Designing a minibinder for immunity protein 42

The target was immunity protein 42, from Bacteroidales.

Target sequence: MIIGDPYKFAFWIDIVPEWNDDDSTWINGIFCLCINGKIYPCVATSTLNSEIPILLDGWYRYSMPCENEVLFQASKMDAVKNLLEITFPANGSEDYRYKLSTPTIEDNDVYSFVLDHNDEVRILVVTASYDNNSLEIDETKIDEITIRKSEMRSMISELDSFYQRMISNKQQCD

Starting binder sequence: MEVFYDPEDGTVYVYRHGRWHEIEADEEELEEAFEEFFKRLGFADPDEFDDPEDVQLFLYYFYLMKRYKRRR

Backbone model:
Amino acid sequence: MIIGDPYKFAFWIDIVPEWNDDDSTWINGIFCLCINGKIYPCVATSTLNSEIPILLDGWYRYSMPCENEVLFQASKMDAVKNLLEITFPANGSEDYRYKLSTPTIEDNDVYSFVLDHNDEVRILVVTASYDNNSLEIDETKIDEITIRKSEMRSMISELDSFYQRMISNKQQCD
Amino acid sequence: MEVFYDPEDGTVYVYRHGRWHEIEADEEELEEAFEEFFKRLGFADPDEFDDPEDVQLFLYYFYLMKRYKRRR
Repeated sequence: MIIGDPYKFAFWIDIVPEWNDDDSTWINGIFCLCINGKIYPCVATSTLNSEIPILLDGWYRYSMPCENEVLFQASKMDAVKNLLEITFPANGSEDYRYKLSTPTIEDNDVYSFVLDHNDEVRILVVTASYDNNSLEIDETKIDEITIRKSEMRSMISELDSFYQRMISNKQQCD
Repeated sequence: MEVFYDPEDGTVYVYRHGRWHEIEADEEELEEAFEEFFKRLGFADPDEFDDPEDVQLFLYYFYLMKRYKRRR
């Protein structure tokens, strides 16, 4: 199922029955970001009842999305470089206040961030992998979209509803 | 993924992006976080959560949530 507008910003979420054992406590499937008609990442197995709660908790229990006018207005290259330094610094503590991507998305070399300014959110995504213990940024691998914060909030609400139905259906089968 | 809890120093260790990351957690904090995690996943029975990989997934979740900033 697609939540949002795949030509702007959307979540692609599907349970894949063939990837799940009958008595498994985990629900495997697809969880990807759609940005400007592209899918991030293209191929990955995700544990949906781990990945989705991380995003929902970031949004509902934590301060996501965080306000940052400077990074909201920066070039995509400058924004991504700074966001990676804040989120995945070479030294010191990590700070996930801007992190949109979940662990499986990141394991597939995709990193995504969300910035709040006024009634809009700037969503950035970069495809990058480590080379010699450093992450090399190619500007051609950066994508971005700005949408209304109310649109993002509505999509998160729909994702939450999908998750609650998924967990409810699992419990009925038990 | 490489993640574990060392009860002697009260620390969760996570290996990611070429280095170890650390976050302090006592056993009471971990027990509270586990109850929240377990409830959120909708599991009916803690015995469903006995695979070593499941414990690693919980510890990783604990680390991740500690890196977000709580609302006030």

All structures here were computed rather than measured, and each change in binding reflects how a structure prediction model judged that variant's interface.

The first mutant combined Phe43Gly and Lys69Arg, and predicted binding was greatly reduced. In the starting binder, loop residue Phe43 lay against the target's Thr25 and Trp26, while Lys69, in the second helix, hydrogen-bonded through its backbone to the target's Ser63. The mutant could not be placed on the target with confidence. Glycine removes an entire hydrophobic side chain, which seems more disruptive than exchanging one positive residue for another, but neither edit was tested alone. The starting design remained the template.

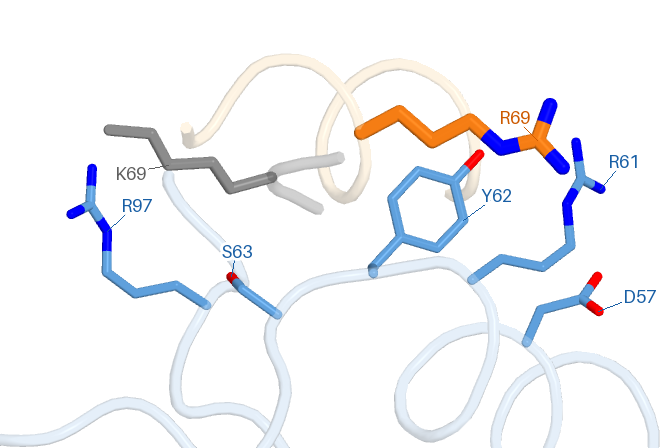
Lys69Arg, laid onto the starting design's pose near the target's Tyr62, Ser63 and Arg97, with the old side chain gray, the new one orange and target residues blue. Throughout, dashed lines are the polar contacts of just the one model drawn; only those that persist from model to model count as bonds in the text.

The second mutant, Leu41Ala with Tyr68Arg, outperformed the template in silico. Leu41, in the first helix, had touched the target's Trp26 and Asn49; alanine gave up that packing but formed a backbone hydrogen bond to Asn49. In the second helix, Arg68 kept tyrosine's contacts with the target's Gly58, Tyr62 and Tyr96 and also reached Ile54, hydrogen-bonding to its backbone. Arginine may suit this site because its long stem can lie along aromatic rings while its tip finds a carbonyl. Both edits entered the template.

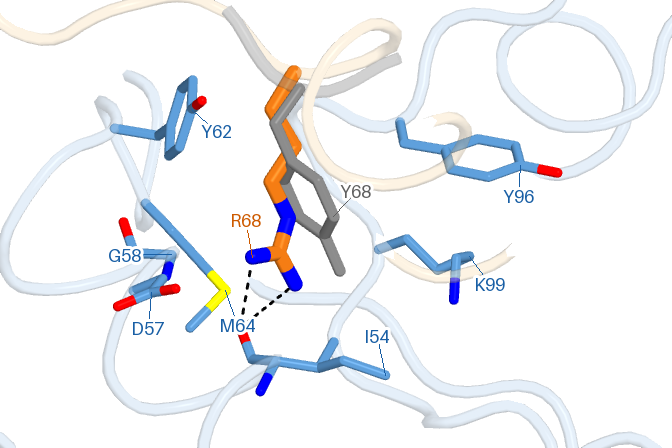
Tyr68Arg among the target's Ile54, Gly58, Tyr62 and Tyr96.

With Ala41Val and Tyr63Arg, the modelled interface deteriorated drastically, leaving no reliable bound arrangement. Tyr63, in the binder's second helix, had hydrogen-bonded to the target's Glu94 and leaned on Tyr96. Arginine might look like a natural partner for glutamate, but it lacks tyrosine's rigid ring. Valine, branched close to the backbone, is also less comfortable in a helix than alanine and may have disturbed the bond to the target's Asn49. Both edits were dropped.

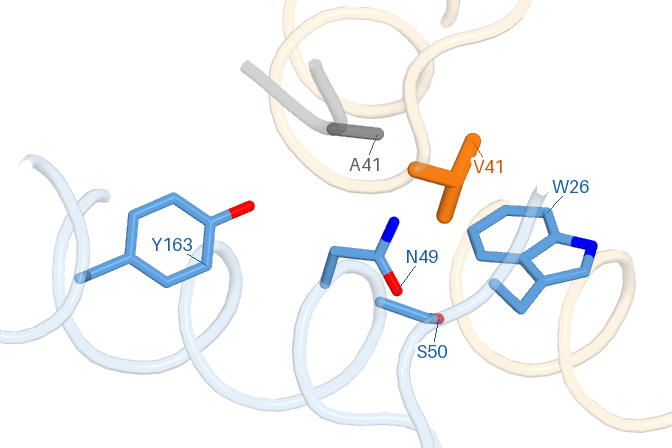
Ala41Val, laid onto the template's pose beside the target's Trp26, Asn49 and Ser50.

Phe43Leu and Arg67Val together were predicted to stabilize the complex. Leucine preserved the packing against the target's Thr25 and Trp26, so an aromatic ring was apparently unnecessary there. Val67, in the second helix, still touched the target's Glu94 and Tyr96, although the backbone hydrogen bond to Tyr96 disappeared. Elsewhere, the binder's Arg16 switched its salt bridge from the target's Glu106 to Glu94, and the binder's His17 gained contact with the target's Tyr111. The benefit may have come from this resettling, since the edited residues gained no partners themselves. This mutant became the template.

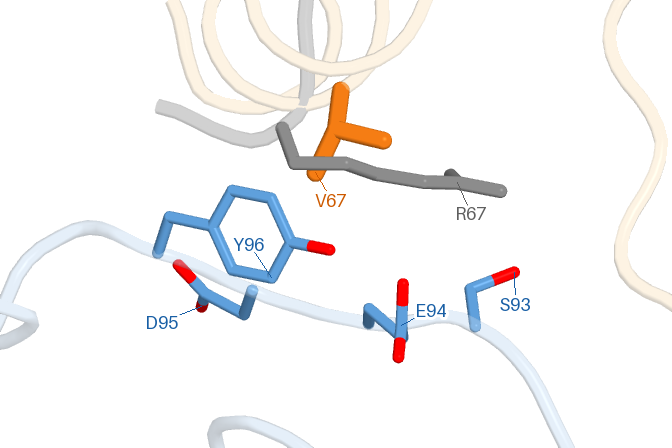
Arg67Val next to the target's Glu94 and Tyr96.

The next mutant carried Leu57Phe and Arg68Tyr, and it underperformed badly in silico. At position 57 in the second helix, phenylalanine kept leucine's contact with the target's Trp26 and extended to Thr47 and Ser50. Tyr68 packed broadly against the target's Gly58, Tyr62, Met64 and Tyr96, but lost arginine's hydrogen bond, which in this template went to the Tyr96 backbone. That loss, or crowding by the larger residue 57, may have outweighed the added packing. The template was unchanged.

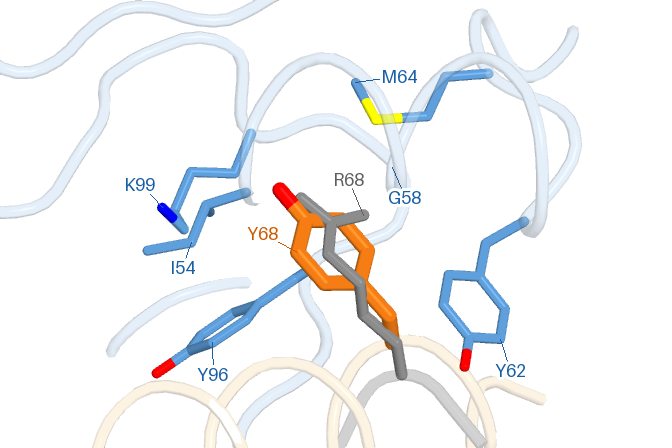
Arg68Tyr with the target's Gly58, Tyr62, Met64 and Tyr96.

Pairing Arg40His with Tyr60Arg left predicted binding essentially unchanged. Arg40, in the first helix, had formed a salt bridge with the target's Asp57 while sitting near the like charge of Arg61. Histidine gave up the bridge, hydrogen-bonded to Arg61 instead and touched the target's Pro53. In the second helix, Arg60 traded tyrosine's packing on the target's Pro103 for salt bridges with Glu51 and Asp107. Gains and losses may have roughly cancelled, and neither edit was kept.

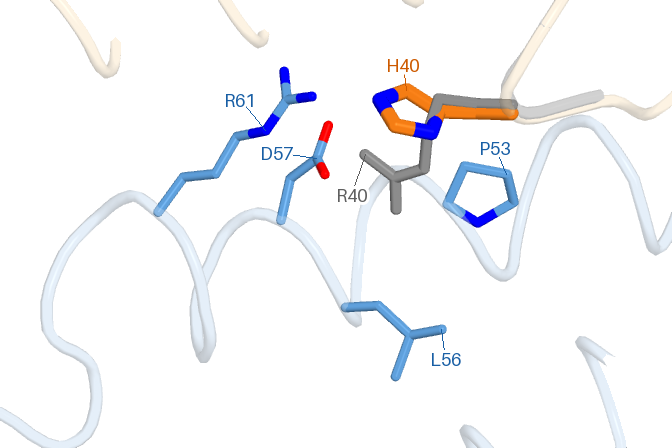
Arg40His near the target's Pro53, Asp57 and Arg61.

Arg68Trp with Arg70Tyr was predicted to be harmful. Tryptophan covered the same target residues that tyrosine had at position 68 and likewise lost the hydrogen bond to the target's Tyr96 backbone. Arg70, late in the second helix, had only grazed the target's Ser93 and Glu94, and its replacement found no consistent partner. With so little contact at stake at position 70, the loss of Arg68 was the likelier cause. The template stayed as it was.

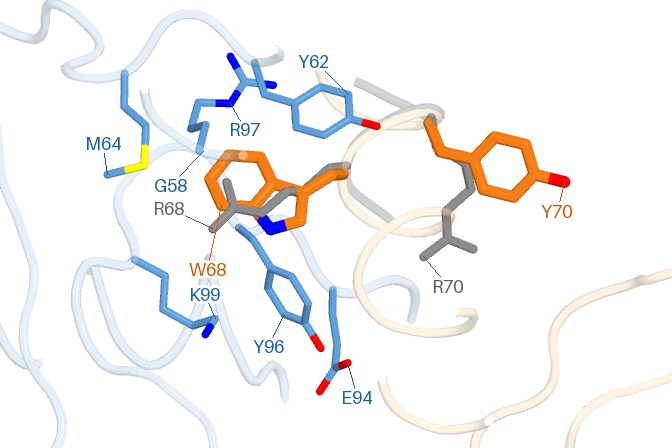
Arg68Trp and Arg70Tyr with the target's Tyr62, Met64, Glu94 and Tyr96.

The modelled interface improved with Met1Arg and His21Arg. The binder's first residue had made no lasting contact, whereas arginine formed a salt bridge with the target's Asp107. In the third strand, Arg21 retained histidine's packing against the target's Glu94 and added hydrogen bonds to the backbone of Pro89 and Gly92, taking over the Gly92 bond from the binder's Arg19. Exposed loop carbonyls are good partners for arginine's hydrogen-bond donors, so either edit could have contributed. Both were carried forward.

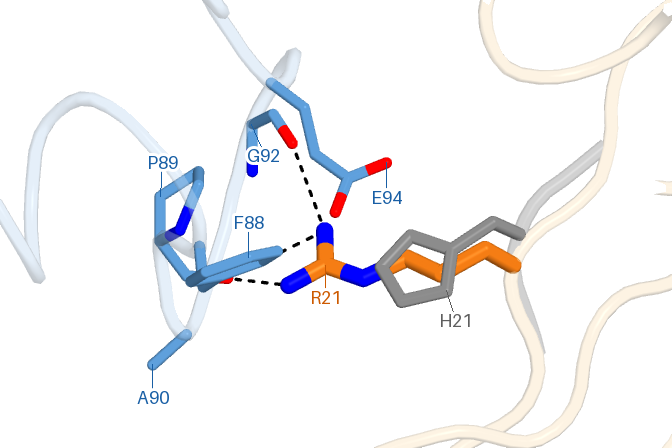
His21Arg beside the target's Pro89, Gly92 and Glu94.

A mutant with Phe37Trp and Leu64Lys was predicted to destabilize the complex severely, and it produced no trustworthy model of the bound state. Phe37, in the first helix, had rested on the target's Trp26, and Leu64, in the second, had nestled among the target's Ile54, Tyr96 and Pro103. Putting a charge into that hydrophobic patch was probably costly, though the larger ring at position 37 could also have upset the packing. The pair was discarded.

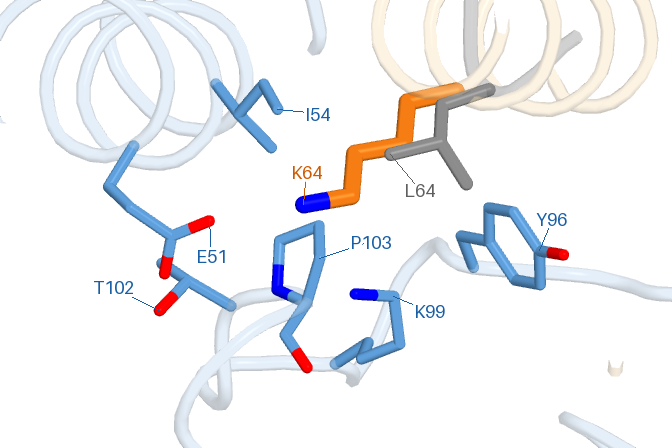
Leu64Lys, laid onto the template's pose among the target's Ile54, Tyr96 and Pro103.

For Asp54Trp with Tyr63Arg, predicted binding fell steeply, again without a dependable placement. The binder's Asp54, in the second helix, had both touched and hydrogen-bonded to the target's Trp26, and a bulky indole cannot accept a hydrogen bond as a carboxylate does. Replacing Tyr63 removed its hydroxyl bond to the target's Glu94. Arg63 had now appeared in two heavily penalized mutants, which made it suspect, although each had another plausible cause. Neither edit was adopted.

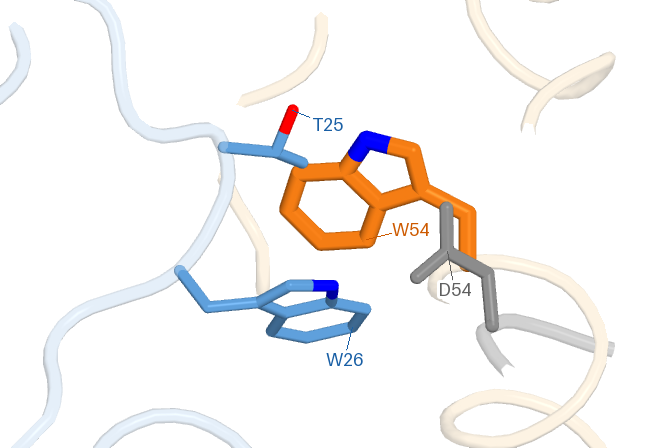
Asp54Trp, laid onto the template's pose beside the target's Thr25 and Trp26.

Leu57Ile and Leu64Val, taken together, were predicted to be harmless. Isoleucine maintained the contact with the target's Trp26. The shorter valine still touched the target's Tyr96 but no longer reached Ile54 or Pro103, while the binder's Arg68 moved its hydrogen bond to the Ile54 backbone. Compared with the lysine mutant, this suggested that hydrophobic character mattered more at position 64 than exact size. With no clear gain, the template kept both leucines.

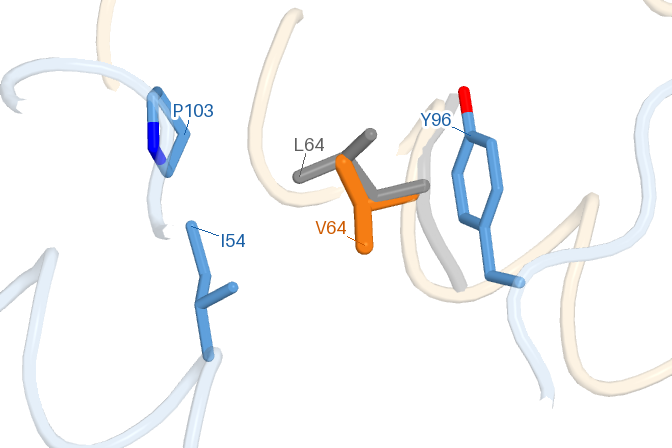
Leu64Val with the target's Ile54, Tyr96 and Pro103.

Combining Glu36Ala and Arg72Ile reduced predicted binding. Glu36, in the first helix, had formed a salt bridge with the target's Arg61, and the binder's terminal Arg72 had packed against the target's Tyr62. Neither replacement held a stable contact. Both interactions lay along the same stretch of the target, which probably lost useful anchoring, and the template was retained.

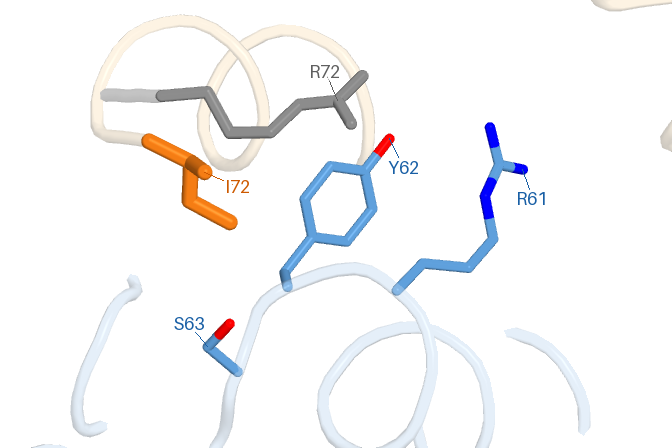
Arg72Ile near the target's Arg61, Tyr62 and Ser63.

Arg21His with Gly42Phe was predicted to be very harmful, and the binder's position on the target became uncertain. The first edit removed the arginine that bonded to the target's Pro89 and Gly92 backbone, but earlier templates had accommodated histidine there. That pointed toward the second edit. Gly42, in the loop after the first helix, only skimmed the target's Ile167, Lys170, Gln171 and Asp174; phenylalanine may have lacked room, or the turn may have needed glycine's flexibility. Both edits were left behind.

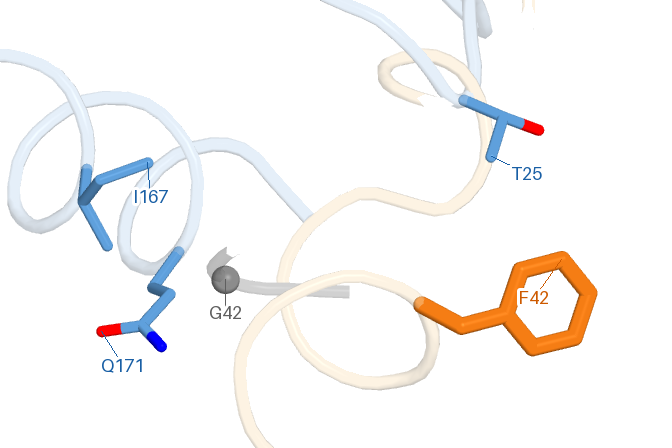
Gly42Phe, laid onto the template's pose near the target's Thr25, Ile167 and Gln171.

The mutant bearing Leu57Ser and Tyr60Leu fell far below the template in silico. Ser57 still touched the target's Trp26 and Leu60 still touched Pro103, so the contacts alone explained little. A small polar serine probably covered the tryptophan poorly, which would fit isoleucine having been tolerated there, but the edit at position 60 may have shared the cost. The template did not change.

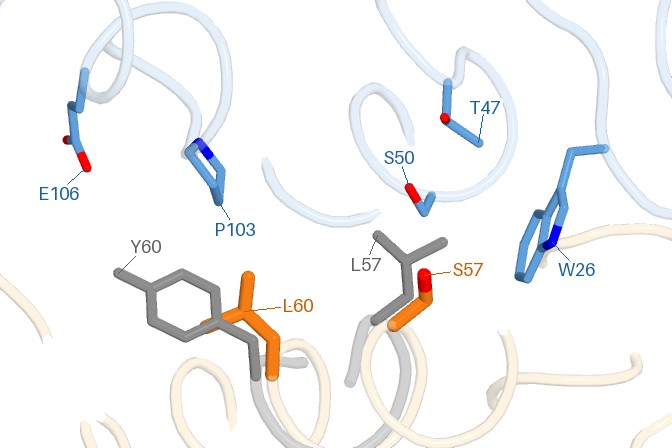
Leu57Ser and Tyr60Leu with the target's Trp26 and Pro103.

Lys69Glu, made on its own, was predicted to be helpful. In this template lysine barely reached the target's Tyr62, whereas glutamate packed against it and formed a hydrogen bond. The binder's neighboring Arg68 also gained a bond to the target's Ile54 backbone. A carboxylate is a good acceptor for a tyrosine hydroxyl, and it may also have eased the crowding of positive charges at the binder's tail. The edit joined the template.

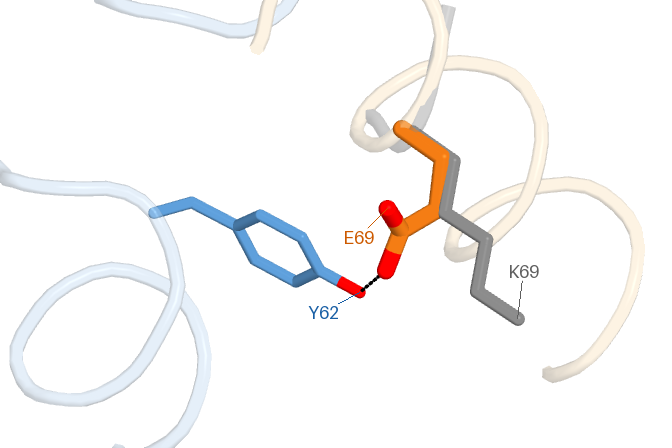
Lys69Glu beside the target's Tyr62.

With Arg1Tyr and Arg68His, the modelled interface deteriorated. Tyr1 lost the salt bridge to the target's Asp107 and made only glancing contact. His68 still packed against the target's Tyr62 and Tyr96 but no longer bonded to the Ile54 backbone, and the binder's Glu69 lost its hydrogen bond to Tyr62. Arginine's reach and charge were plausibly missed at both sites, and neither edit was kept.

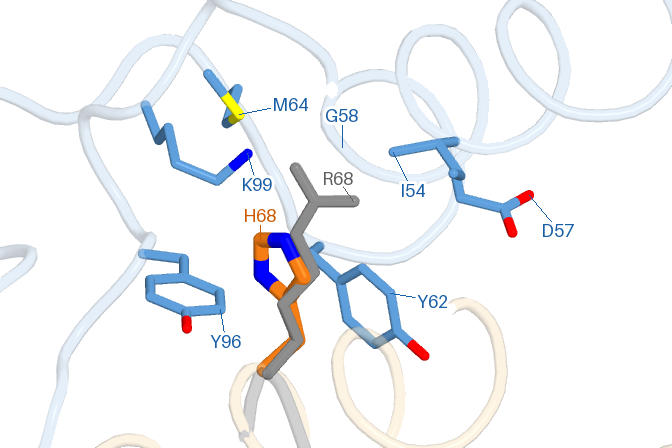
Arg68His among the target's Ile54, Tyr62 and Tyr96.

The best design overall was therefore the Lys69Glu mutant, which also carried Met1Arg, His21Arg, Leu41Ala, Phe43Leu, Arg67Val and Tyr68Arg. It far outperformed the starting binder in silico, with a confidently modelled interface.

Final binder sequence: REVFYDPEDGTVYVYRHGRWREIEADEEELEEAFEEFFKRAGLADPDEFDDPEDVQLFLYYFYLMKVRERRR

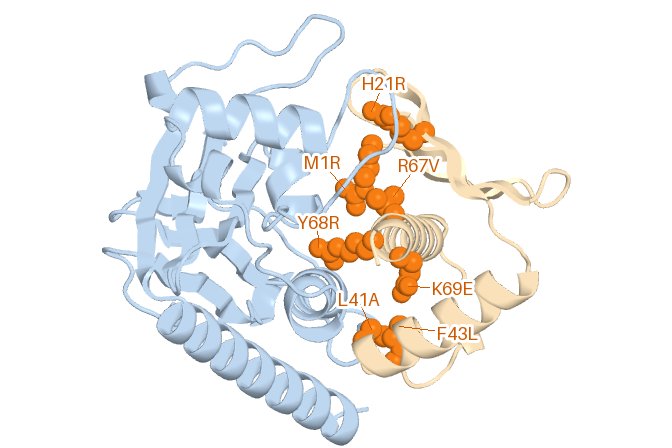
The whole final complex, with the target pale blue, the binder pale orange and the side chains that differ from the start shown as orange spheres.

The predictions favored a binder that covered two hydrophobic areas on this target. Around the target's Trp26, that meant the binder's Phe37, Leu43 and Phe49, a medium aliphatic residue at 57 and a hydrogen-bond acceptor at 54. Across the target's Ile54, Tyr96 and Pro103, it meant aliphatic residues at binder positions 64 and 67, flanked by Tyr60 and Tyr61, with Tyr63 bonding to the target's Glu94.

Around those areas, the models preferred polar side chains with specific partners: arginine at binder position 68 for a target backbone carbonyl, at 21 for the target's Pro89 to Gly92 loop and at 1 for its Asp107, with glutamate at 36 for the target's Arg61 and at 69 for its Tyr62. Small residues at 41 and 42 fitted the best models. Mutants were predicted to suffer when they put an aromatic ring back at 68, a charge at 64, arginine at 63, bulk at 42 or 54, glycine at 43, or serine or phenylalanine at 57. Only Glu69 was tested in isolation, so the other preferences remain inferences from paired edits and modelled contacts.